# Side-chain requirements of a minibinder against a plasmid stabilization protein

A binder for the chosen site on this plasmid stabilization protein had to cover a largely helical hydrophobic patch while accommodating glutamates on one side and an arginine on the other. Swaps in a 93-residue minibinder were each made on, and compared with, the best design so far, called the parent sequence. None of these binders was made or assayed, and all structures and binding effects are predictions.

Target sequence: MNVHWTHNAIEHLANIYEYITLNSPTYARQMVDRLTRRSAQIADQPLSGRRVPEYPAEDVRELIENPYRIIYRIKKDRIDVLAVIHGARLMPDAFEKNGG

Starting binder: EVEIEFDEDEEDEAEEVNKIFSNILDKIEIIIKRLKKGEGDIEEDFKLVKFLISYLEFAYPENDDDDNSPTFKFLIALLKRILKKLLKRMKKQ

This is the structural model for those sequences.
């Protein structure tokens, strides 16, 4: 199943890398690598992620790559990675779609 | 003992992509450090970042809808963020 990283999720990756690399470029690379490699797990087993507590809707799931949460939405013919957020942060209310 | 071998053309492309990714990240790390310290040649770094964005957009053009690999999207996004910071620093100078 195809996995598509939204612009928002890509911006989150870039922010995470930039933040971490100030103190540890090695860890920054390792973390981005681990986060992006989760695409393979999401593509292979979309239902393996657990439901997001903040969004109990059935089509939004998460995988944990501590300390980050990879938030994704399962569609009929693809999966969208919506966000990558730190687990200590509150889930944003703003995963609302641009209209239907 | 049986080994599974893939087409060499596919392996060569994947290996080349990994090298390009790593090389660009090496340059990014250096630029980020210089930005934090207020050191280095900001104009040279700006030119390099602009070149890398142009190179990636030409070599790996956005293919609408179907993108299983976030790698080059991530690099482009990261470089654009760095470019904005370089511009901001140049205006302060």
């Amino acid at each position: 199943m195809n996995v598509h990283w939204t612009h928002n999720a890509i911006e989150h990756l870039a922010n995470i890398y930039e933040y971490i690399t100030l103190n540890s470029p090695t860890y920054a690379r390792q973390m981005v690598d681990r986060l992006t490699r989760r695409s393979a797990q999401i593509a292979d087993q979309p239902l393996s992620g657990r439901r997001v507590p903040e969004y109990p809707a059935e089509d939004v799931r998460e995988l944990i790559e501590n300390p980050y949460r990879i938030i994704y939405r399962i569609k009929k013919d693809r999966i969208d990675v919506l966000a990558v957020i730190h687990g200590a942060r509150l889930m944003p209310d703003a995963f609302e779609k641009n209209g239907g | 003992e049986v080994e599974i071998e893939f087409d060499e053309d596919e392996e060569d492309e994947a290996e080349e992509v990994n090298k390009i990714f790593s090389n660009i990240l090496d340059k990014i790390e250096i630029i980020i450090k210089r930005l934090k310290k207020g050191e280095g040649d900001i104009e040279e770094d700006f030119k390099l970042v602009k070149f890398l964005i142009s190179y990636l957009e030409f070599a790996y053009p956005e293919n609408d809808d179907d993108d299983n690999s976030p790698t080059f999207k991530f690099l482009i996004a990261l470089l654009k963020r760095i470019l904005k910071k370089l511009l901001k620093r140049m205006k302060k100078q």

In the starting model, binder helix 1 lay against target Tyr17, Thr21, Pro25 and Arg29. Binder helix 3 ran from target Trp5, across Leu13 and Ala14, to Glu18.

## The hydrophobic center and its flanks

The first design was D26Q/L78W. Binder Asp26 had formed a salt bridge from helix 1 to target Arg29, while Leu78, on binder helix 3, rested against target Ala14, Tyr17 and Glu18. The pair was predicted to be strongly deleterious, and no reliable complex emerged. Either the lost charge or the bulky indole could have been responsible.

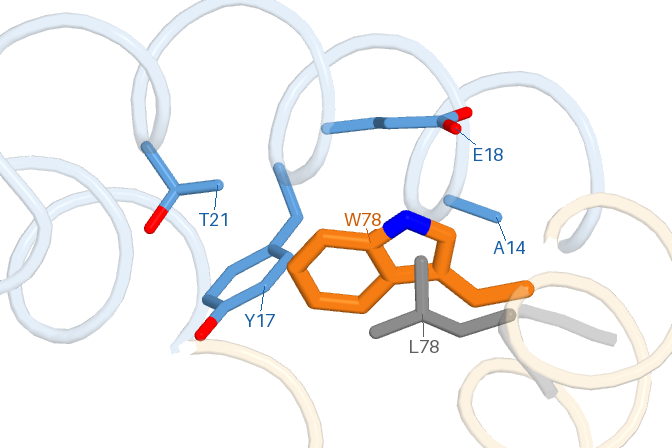
L78W overlaid on the parent pose near target Ala14, Tyr17 and Glu18, with the old side chain gray, the new one orange and target residues blue. These views use one predicted model apiece and draw its polar contacts as dashes; the discussion ignores those that don't recur across predictions.

D66E/F74E changed binder Asp66, a loop residue without a lasting partner, and Phe74, which reached from helix 3 to target Leu13, Ala14, Tyr17 and Val32. It underperformed severely in silico and could not be placed with confidence. The cost of burying a carboxylate among nonpolar groups was a plausible cause, although the swaps were not separated.

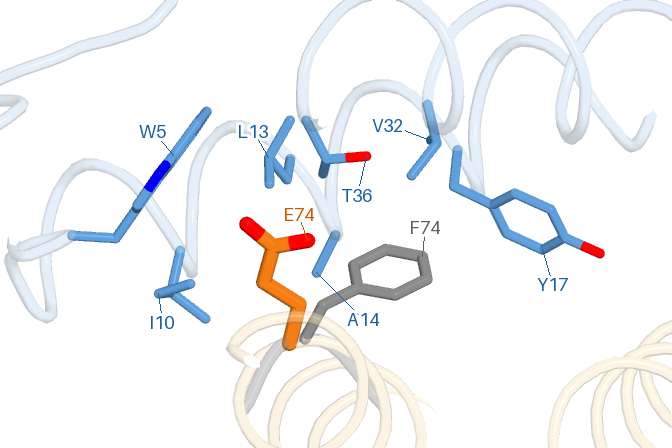
F74E overlaid on the parent pose among target Leu13, Ala14, Tyr17 and Val32.

In L78F/R81F, binder Leu78 was replaced along with Arg81, which paired with target Glu11 and Glu18, touched Ala14 and hydrogen-bonded to Asn15. The result was computed to be highly unfavorable, with no dependable binding mode. Crowding by the rings, loss of the salt bridges, or both may have contributed.

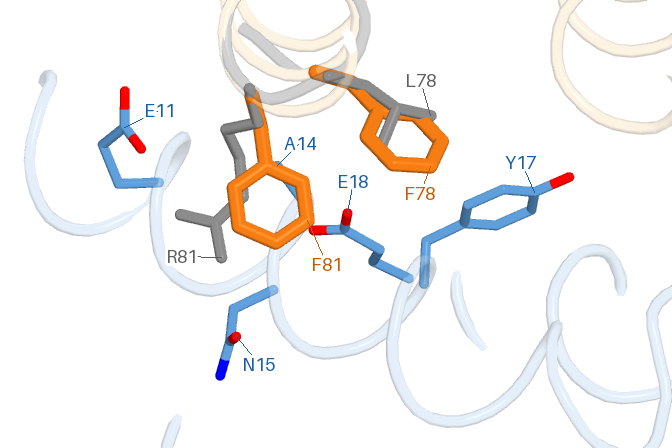
L78F/R81F overlaid on the parent pose beside target Glu11, Ala14, Tyr17 and Glu18.

L78P altered only the binder leucine covering target Ala14, Tyr17 and Glu18. This swap was predicted to be very deleterious, leaving the pose uncertain. Proline lacks an amide hydrogen and probably distorted helix 3.

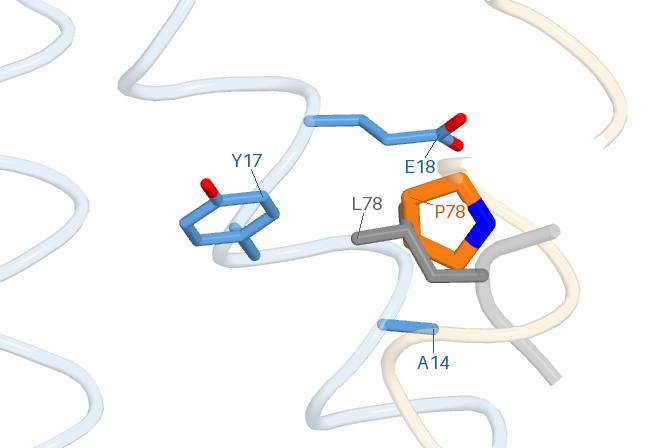
L78P beside target Ala14, Tyr17 and Glu18.

## The loop and the edges of helix 3

D66H/P70F combined a swap at the noncontacting loop position with one at binder Pro70, which met target Trp5 and Thr36 early in helix 3. The design was predicted to be neutral and was not kept. Binder Phe70 retained those partners and added target Ile10 and Leu13, so a ring apparently fitted without evident advantage.

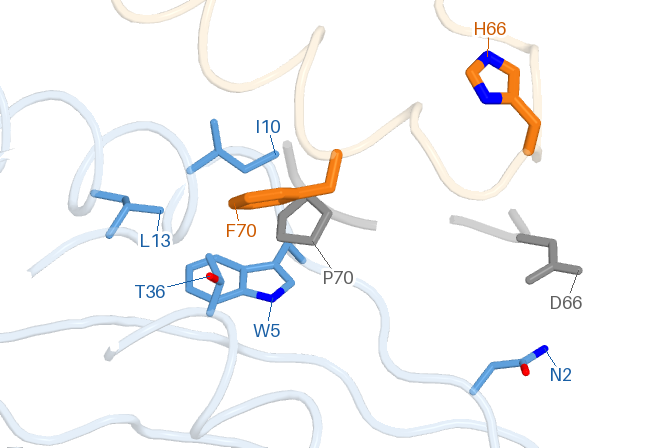
D66H/P70F with target Trp5, Ile10, Leu13 and Thr36.

D65A/R81S replaced binder Asp65, a loop residue that grazed target Arg78, and the arginine bridging target Glu11 and Glu18. In silico it performed much like the parent sequence, which was retained. Binder Ala65 had no persistent contact, and Ser81 hydrogen-bonded to target Glu18, perhaps offsetting the lost salt bridges.

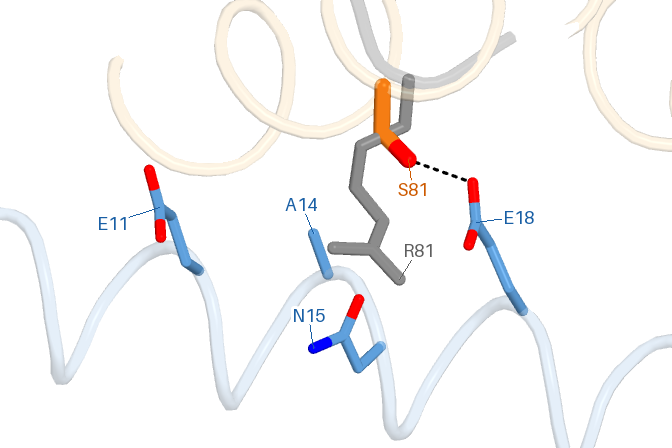
R81S near target Glu11, Ala14, Asn15 and Glu18.

## Either side of target Tyr17

E29R/L78V changed binder Leu78 together with Glu29 of helix 1, which hydrogen-bonded to target Tyr17, lay against Pro25 and paired with Arg29. It was computed to be strongly unfavorable. The new arginine kept only target Pro25, and the valine only target Ala14. Charge reversal beside a target arginine and thinner packing were both credible causes.

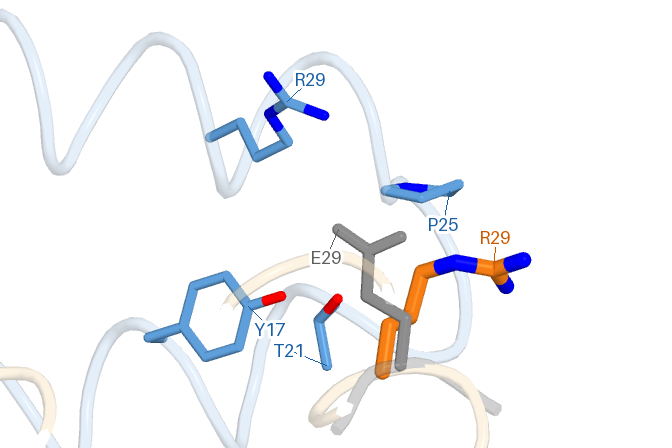
E29R facing target Tyr17, Thr21, Pro25 and Arg29.

F74V/L78F exchanged the central hydrophobic residues of binder helix 3, both in contact with target Ala14 and Tyr17. The design underperformed by a wide margin in silico. Binder Val74 reached only target Ile10 and Leu13, whereas binder Phe78 preserved the leucine's partners. Valine may have underfilled the patch, though a penalty from the ring could not be excluded.

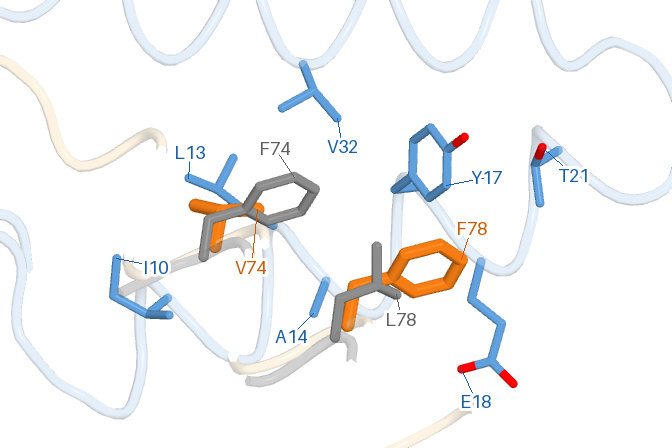
F74V/L78F against target Ile10, Leu13, Ala14, Tyr17 and Val32.

## The rim of the site

D67Q altered a binder loop aspartate that brushed target Val3, His4 and Trp5. Its predicted effect was neutral, and it was set aside. Binder Gln67 had no stable partner, while binder Lys73 gained a hydrogen bond to the backbone of target Trp5, apparently of little value here.

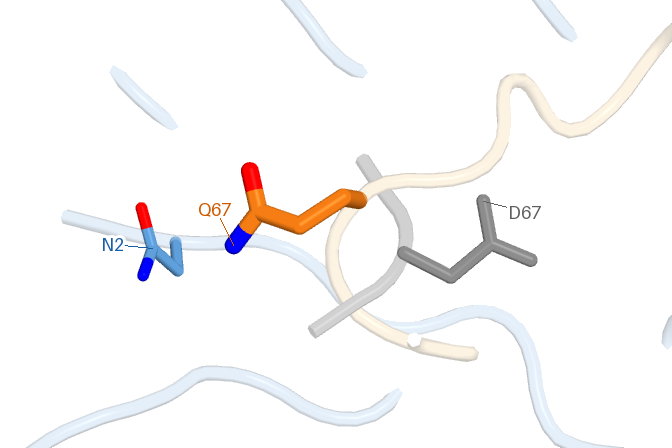
D67Q near target Asn2.

On binder helix 1, I28M replaced an isoleucine in marginal contact with target Tyr17. Computed binding was essentially unchanged, so the parent sequence stood. The methionine did not engage the target, consistent with a peripheral position.

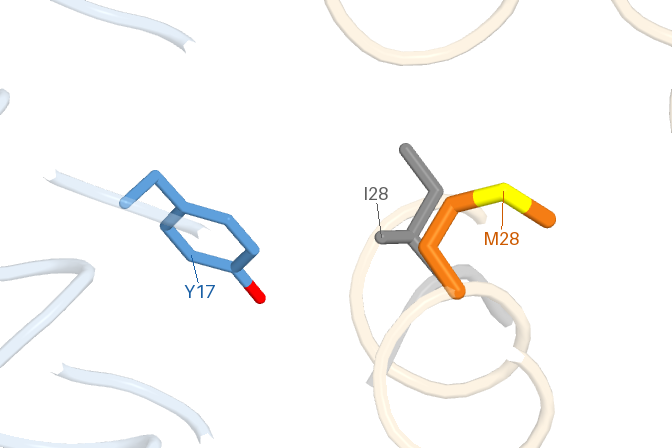
I28M near target Tyr17.

R81E reversed the binder charge that paired with target Glu11 and Glu18. The swap was predicted to be deleterious. The new carboxylate lay close to target Glu11, although binder Ile32 gained contact with target Glu18. Because serine had been tolerated, repulsion seemed a likelier cause than the missing salt bridges alone.

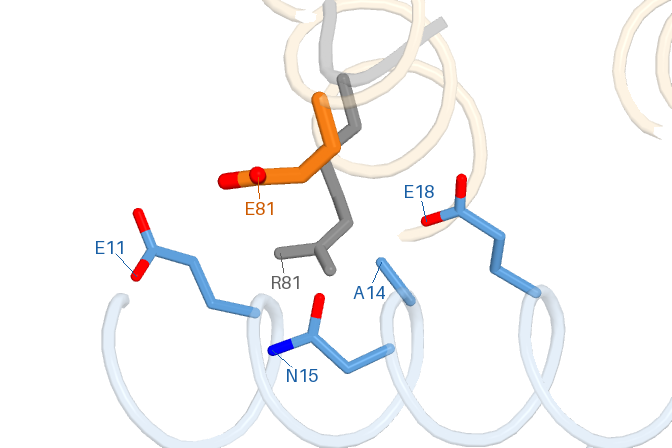
R81E with target Glu11, Ala14, Asn15 and Glu18.

P70E replaced the binder proline resting on target Trp5 and Thr36. It greatly underperformed the parent sequence in silico. The glutamate kept only target Trp5, and the contrast with phenylalanine suggested that this position needed nonpolar coverage.

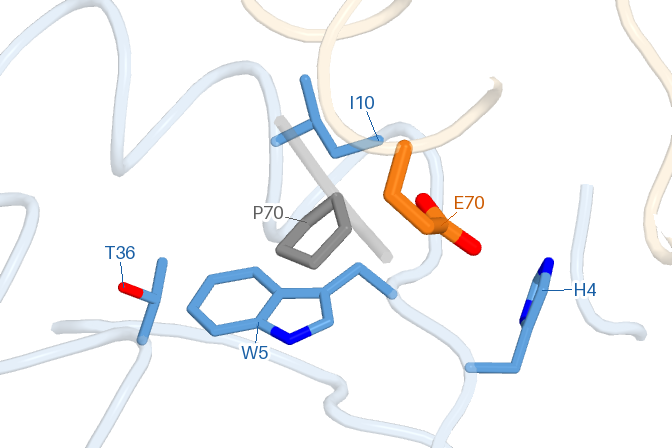
P70E beside target His4, Trp5, Ile10 and Thr36.

## Helix 1 and target Arg29

E29D shortened by one methylene the binder acid that contacted target Tyr17, Pro25 and Arg29. This was predicted to be beneficial, and the design became the parent sequence. Binder Asp29 preserved those interactions, added a hydrogen bond to target Thr21 and packed against target Tyr17, while binder Ile32 reached target Glu18 and Leu22. The shorter side chain may have let helix 1 settle closer without sacrificing its charge.

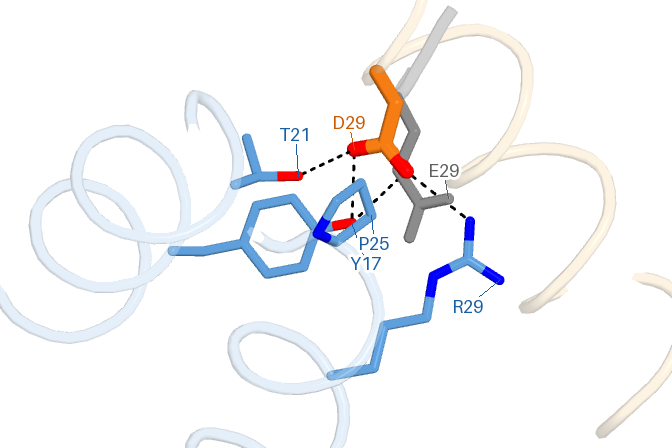
E29D among target Tyr17, Thr21, Pro25 and Arg29.

L25F/T71Q changed binder Leu25, which lay against target Tyr17 and Arg29, and binder Thr71, a helix 3 residue with no regular partner. The combination was computed to be unfavorable. Binder Phe25 kept the same neighbors and Gln71 gained a hydrogen bond to target Thr36, so the contacts did not explain the decline.

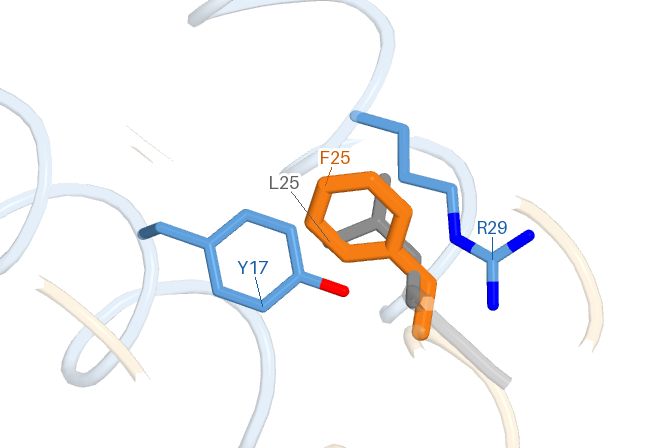
L25F beside target Tyr17 and Arg29.

## Packing along both helices

P70A/R81S shrank binder Pro70, now touching target Trp5, Ile10 and Thr36, and binder Arg81, still paired with target Glu11 and Glu18. It underperformed in silico. The alanine met only target Trp5 and the serine only target Glu18, though the backbone of binder Leu25 gained a hydrogen bond to target Arg29. The earlier tolerance of serine pointed to lost packing at position 70, but that comparison involved another parent sequence.

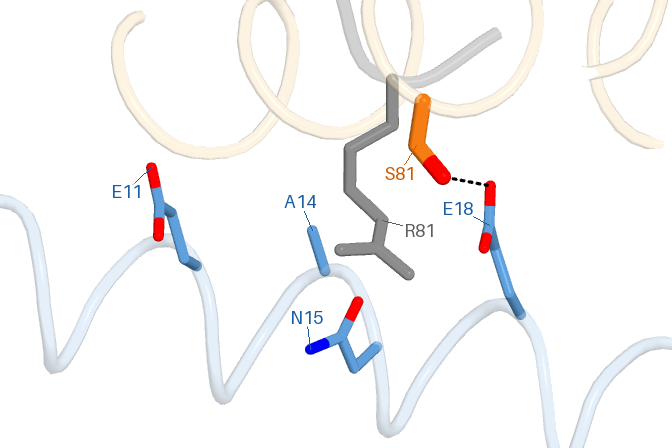
R81S facing target Glu11, Ala14, Asn15 and Glu18.

F74L removed the binder ring that contacted target Leu13, Ala14, Tyr17 and Val32. The swap was predicted to be neutral, and the parent sequence was unchanged. Leucine kept all but target Tyr17. Binder Leu78 regained target Glu18, and binder Arg81 hydrogen-bonded to the backbone of target Glu11, possibly balancing that loss.

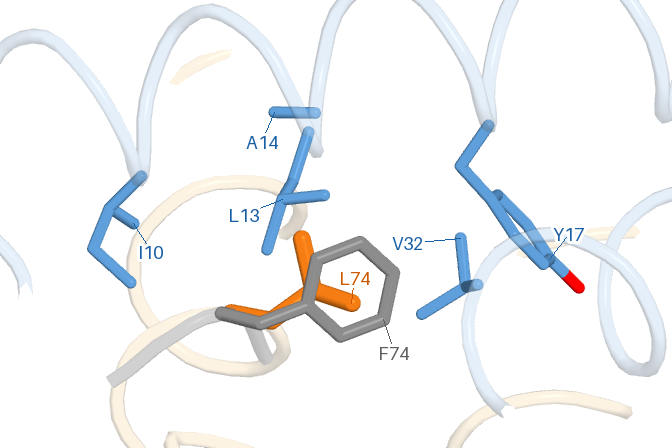
F74L among target Leu13, Ala14, Tyr17 and Val32.

L25F alone enlarged the binder leucine lying against target Tyr17 and Arg29. It was computed to be unfavorable, even without the swap at position 71. The partners were unchanged and offered no explanation, although a rigid ring may have fitted them less well.

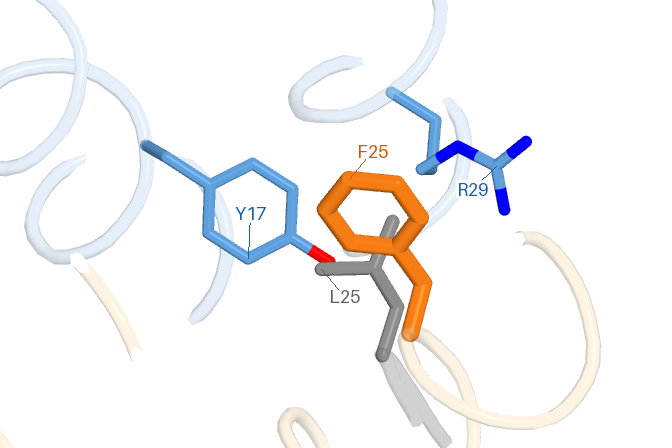
L25F with target Tyr17 and Arg29.

## The loop and the patch around target Leu13

D67N/F74L neutralized the binder aspartate that skimmed target Val3, His4 and Trp5, and again replaced the ring over target Leu13, Ala14, Tyr17 and Val32. The design outperformed the parent sequence in silico, and both swaps were carried forward. Binder Asn67 made no lasting contact, and the changes seen with F74L alone recurred. Binder Lys73 hydrogen-bonded to the backbone of target Trp5, while binder Ile32 and Arg81 lost packing against target Glu18 and Asn15, respectively.

Since F74L alone had been neutral, the asparagine appeared to contribute, by itself or together with the leucine. The contacts did not settle how, because D67Q had produced the same bond from binder Lys73 without benefit.

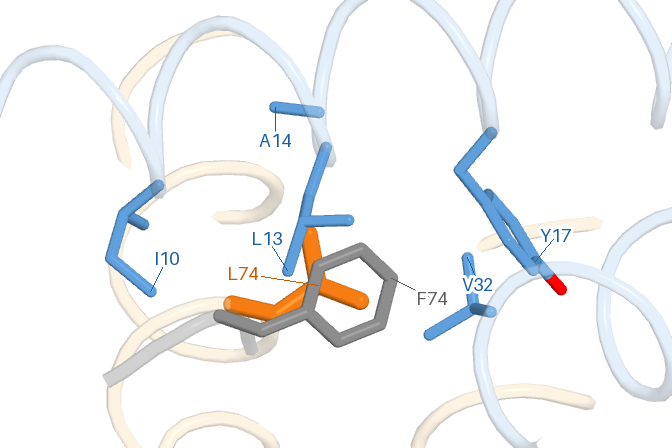
F74L with target Ile10, Leu13, Ala14, Tyr17 and Val32.

L74Y placed a phenol where the binder leucine met target Leu13, Ala14 and Val32. The swap was predicted to be deleterious. Tyrosine traded target Ala14 for Tyr17, and the hydrogen bonds to the target backbone at Trp5 and Glu11 disappeared, although binder Ile32 and Arg81 recovered their packing. As phenylalanine had matched leucine earlier, the hydroxyl was the likelier liability in this nonpolar patch.

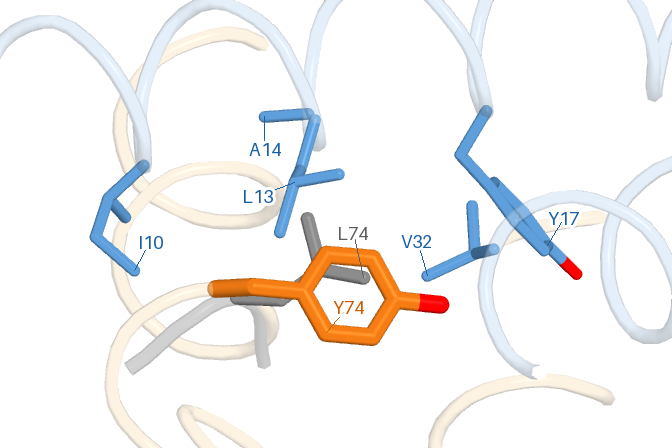
L74Y among target Leu13, Ala14, Tyr17 and Val32.

## The interface as a whole

The best design, E29D/D67N/F74L, far outperformed the starting binder in silico and had a confidently predicted interface.

Its sequence was: EVEIEFDEDEEDEAEEVNKIFSNILDKIDIIIKRLKKGEGDIEEDFKLVKFLISYLEFAYPENDDDNNSPTFKLLIALLKRILKKLLKRMKKQ

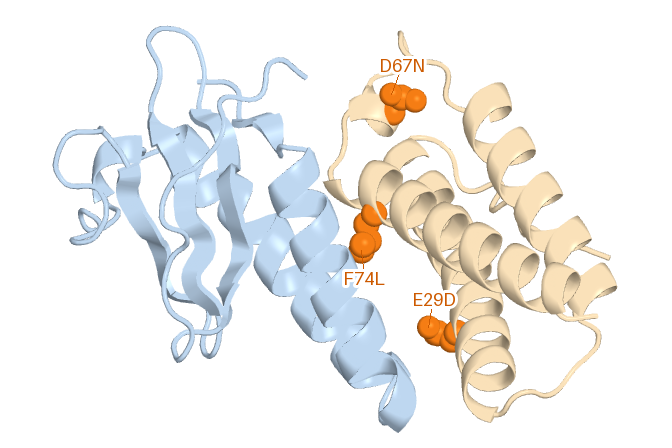
The whole complex, with the target pale blue, the binder pale orange and the E29D/D67N/F74L side chains as orange spheres.

On binder helix 3, the predictions favored a nonpolar ridge: proline or phenylalanine at 70 against target Trp5 and Thr36, leucine or phenylalanine at 74 over target Leu13, Ala14 and Val32, and leucine at 78 against target Ala14 and Tyr17. Binder Leu74 did best alongside Asn67 in the loop. On helix 1, they favored leucine at 25 and aspartate at 29, the short acid engaging target Tyr17, Thr21 and Arg29. The best model also paired binder Asp26 with target Arg29, and binder Arg81 and Lys85 with the target glutamates, although serine at 81 was tolerated in one design.

The predictions disfavored glutamate at binder positions 70 and 81, phenylalanine at 25, tyrosine at 74 and proline at 78. Less certainly, because the evidence came from paired swaps, they also argued against removing the acids at 26 and 29, alanine at 70, glutamate or valine at 74, valine or aromatic residues at 78, and phenylalanine at 81.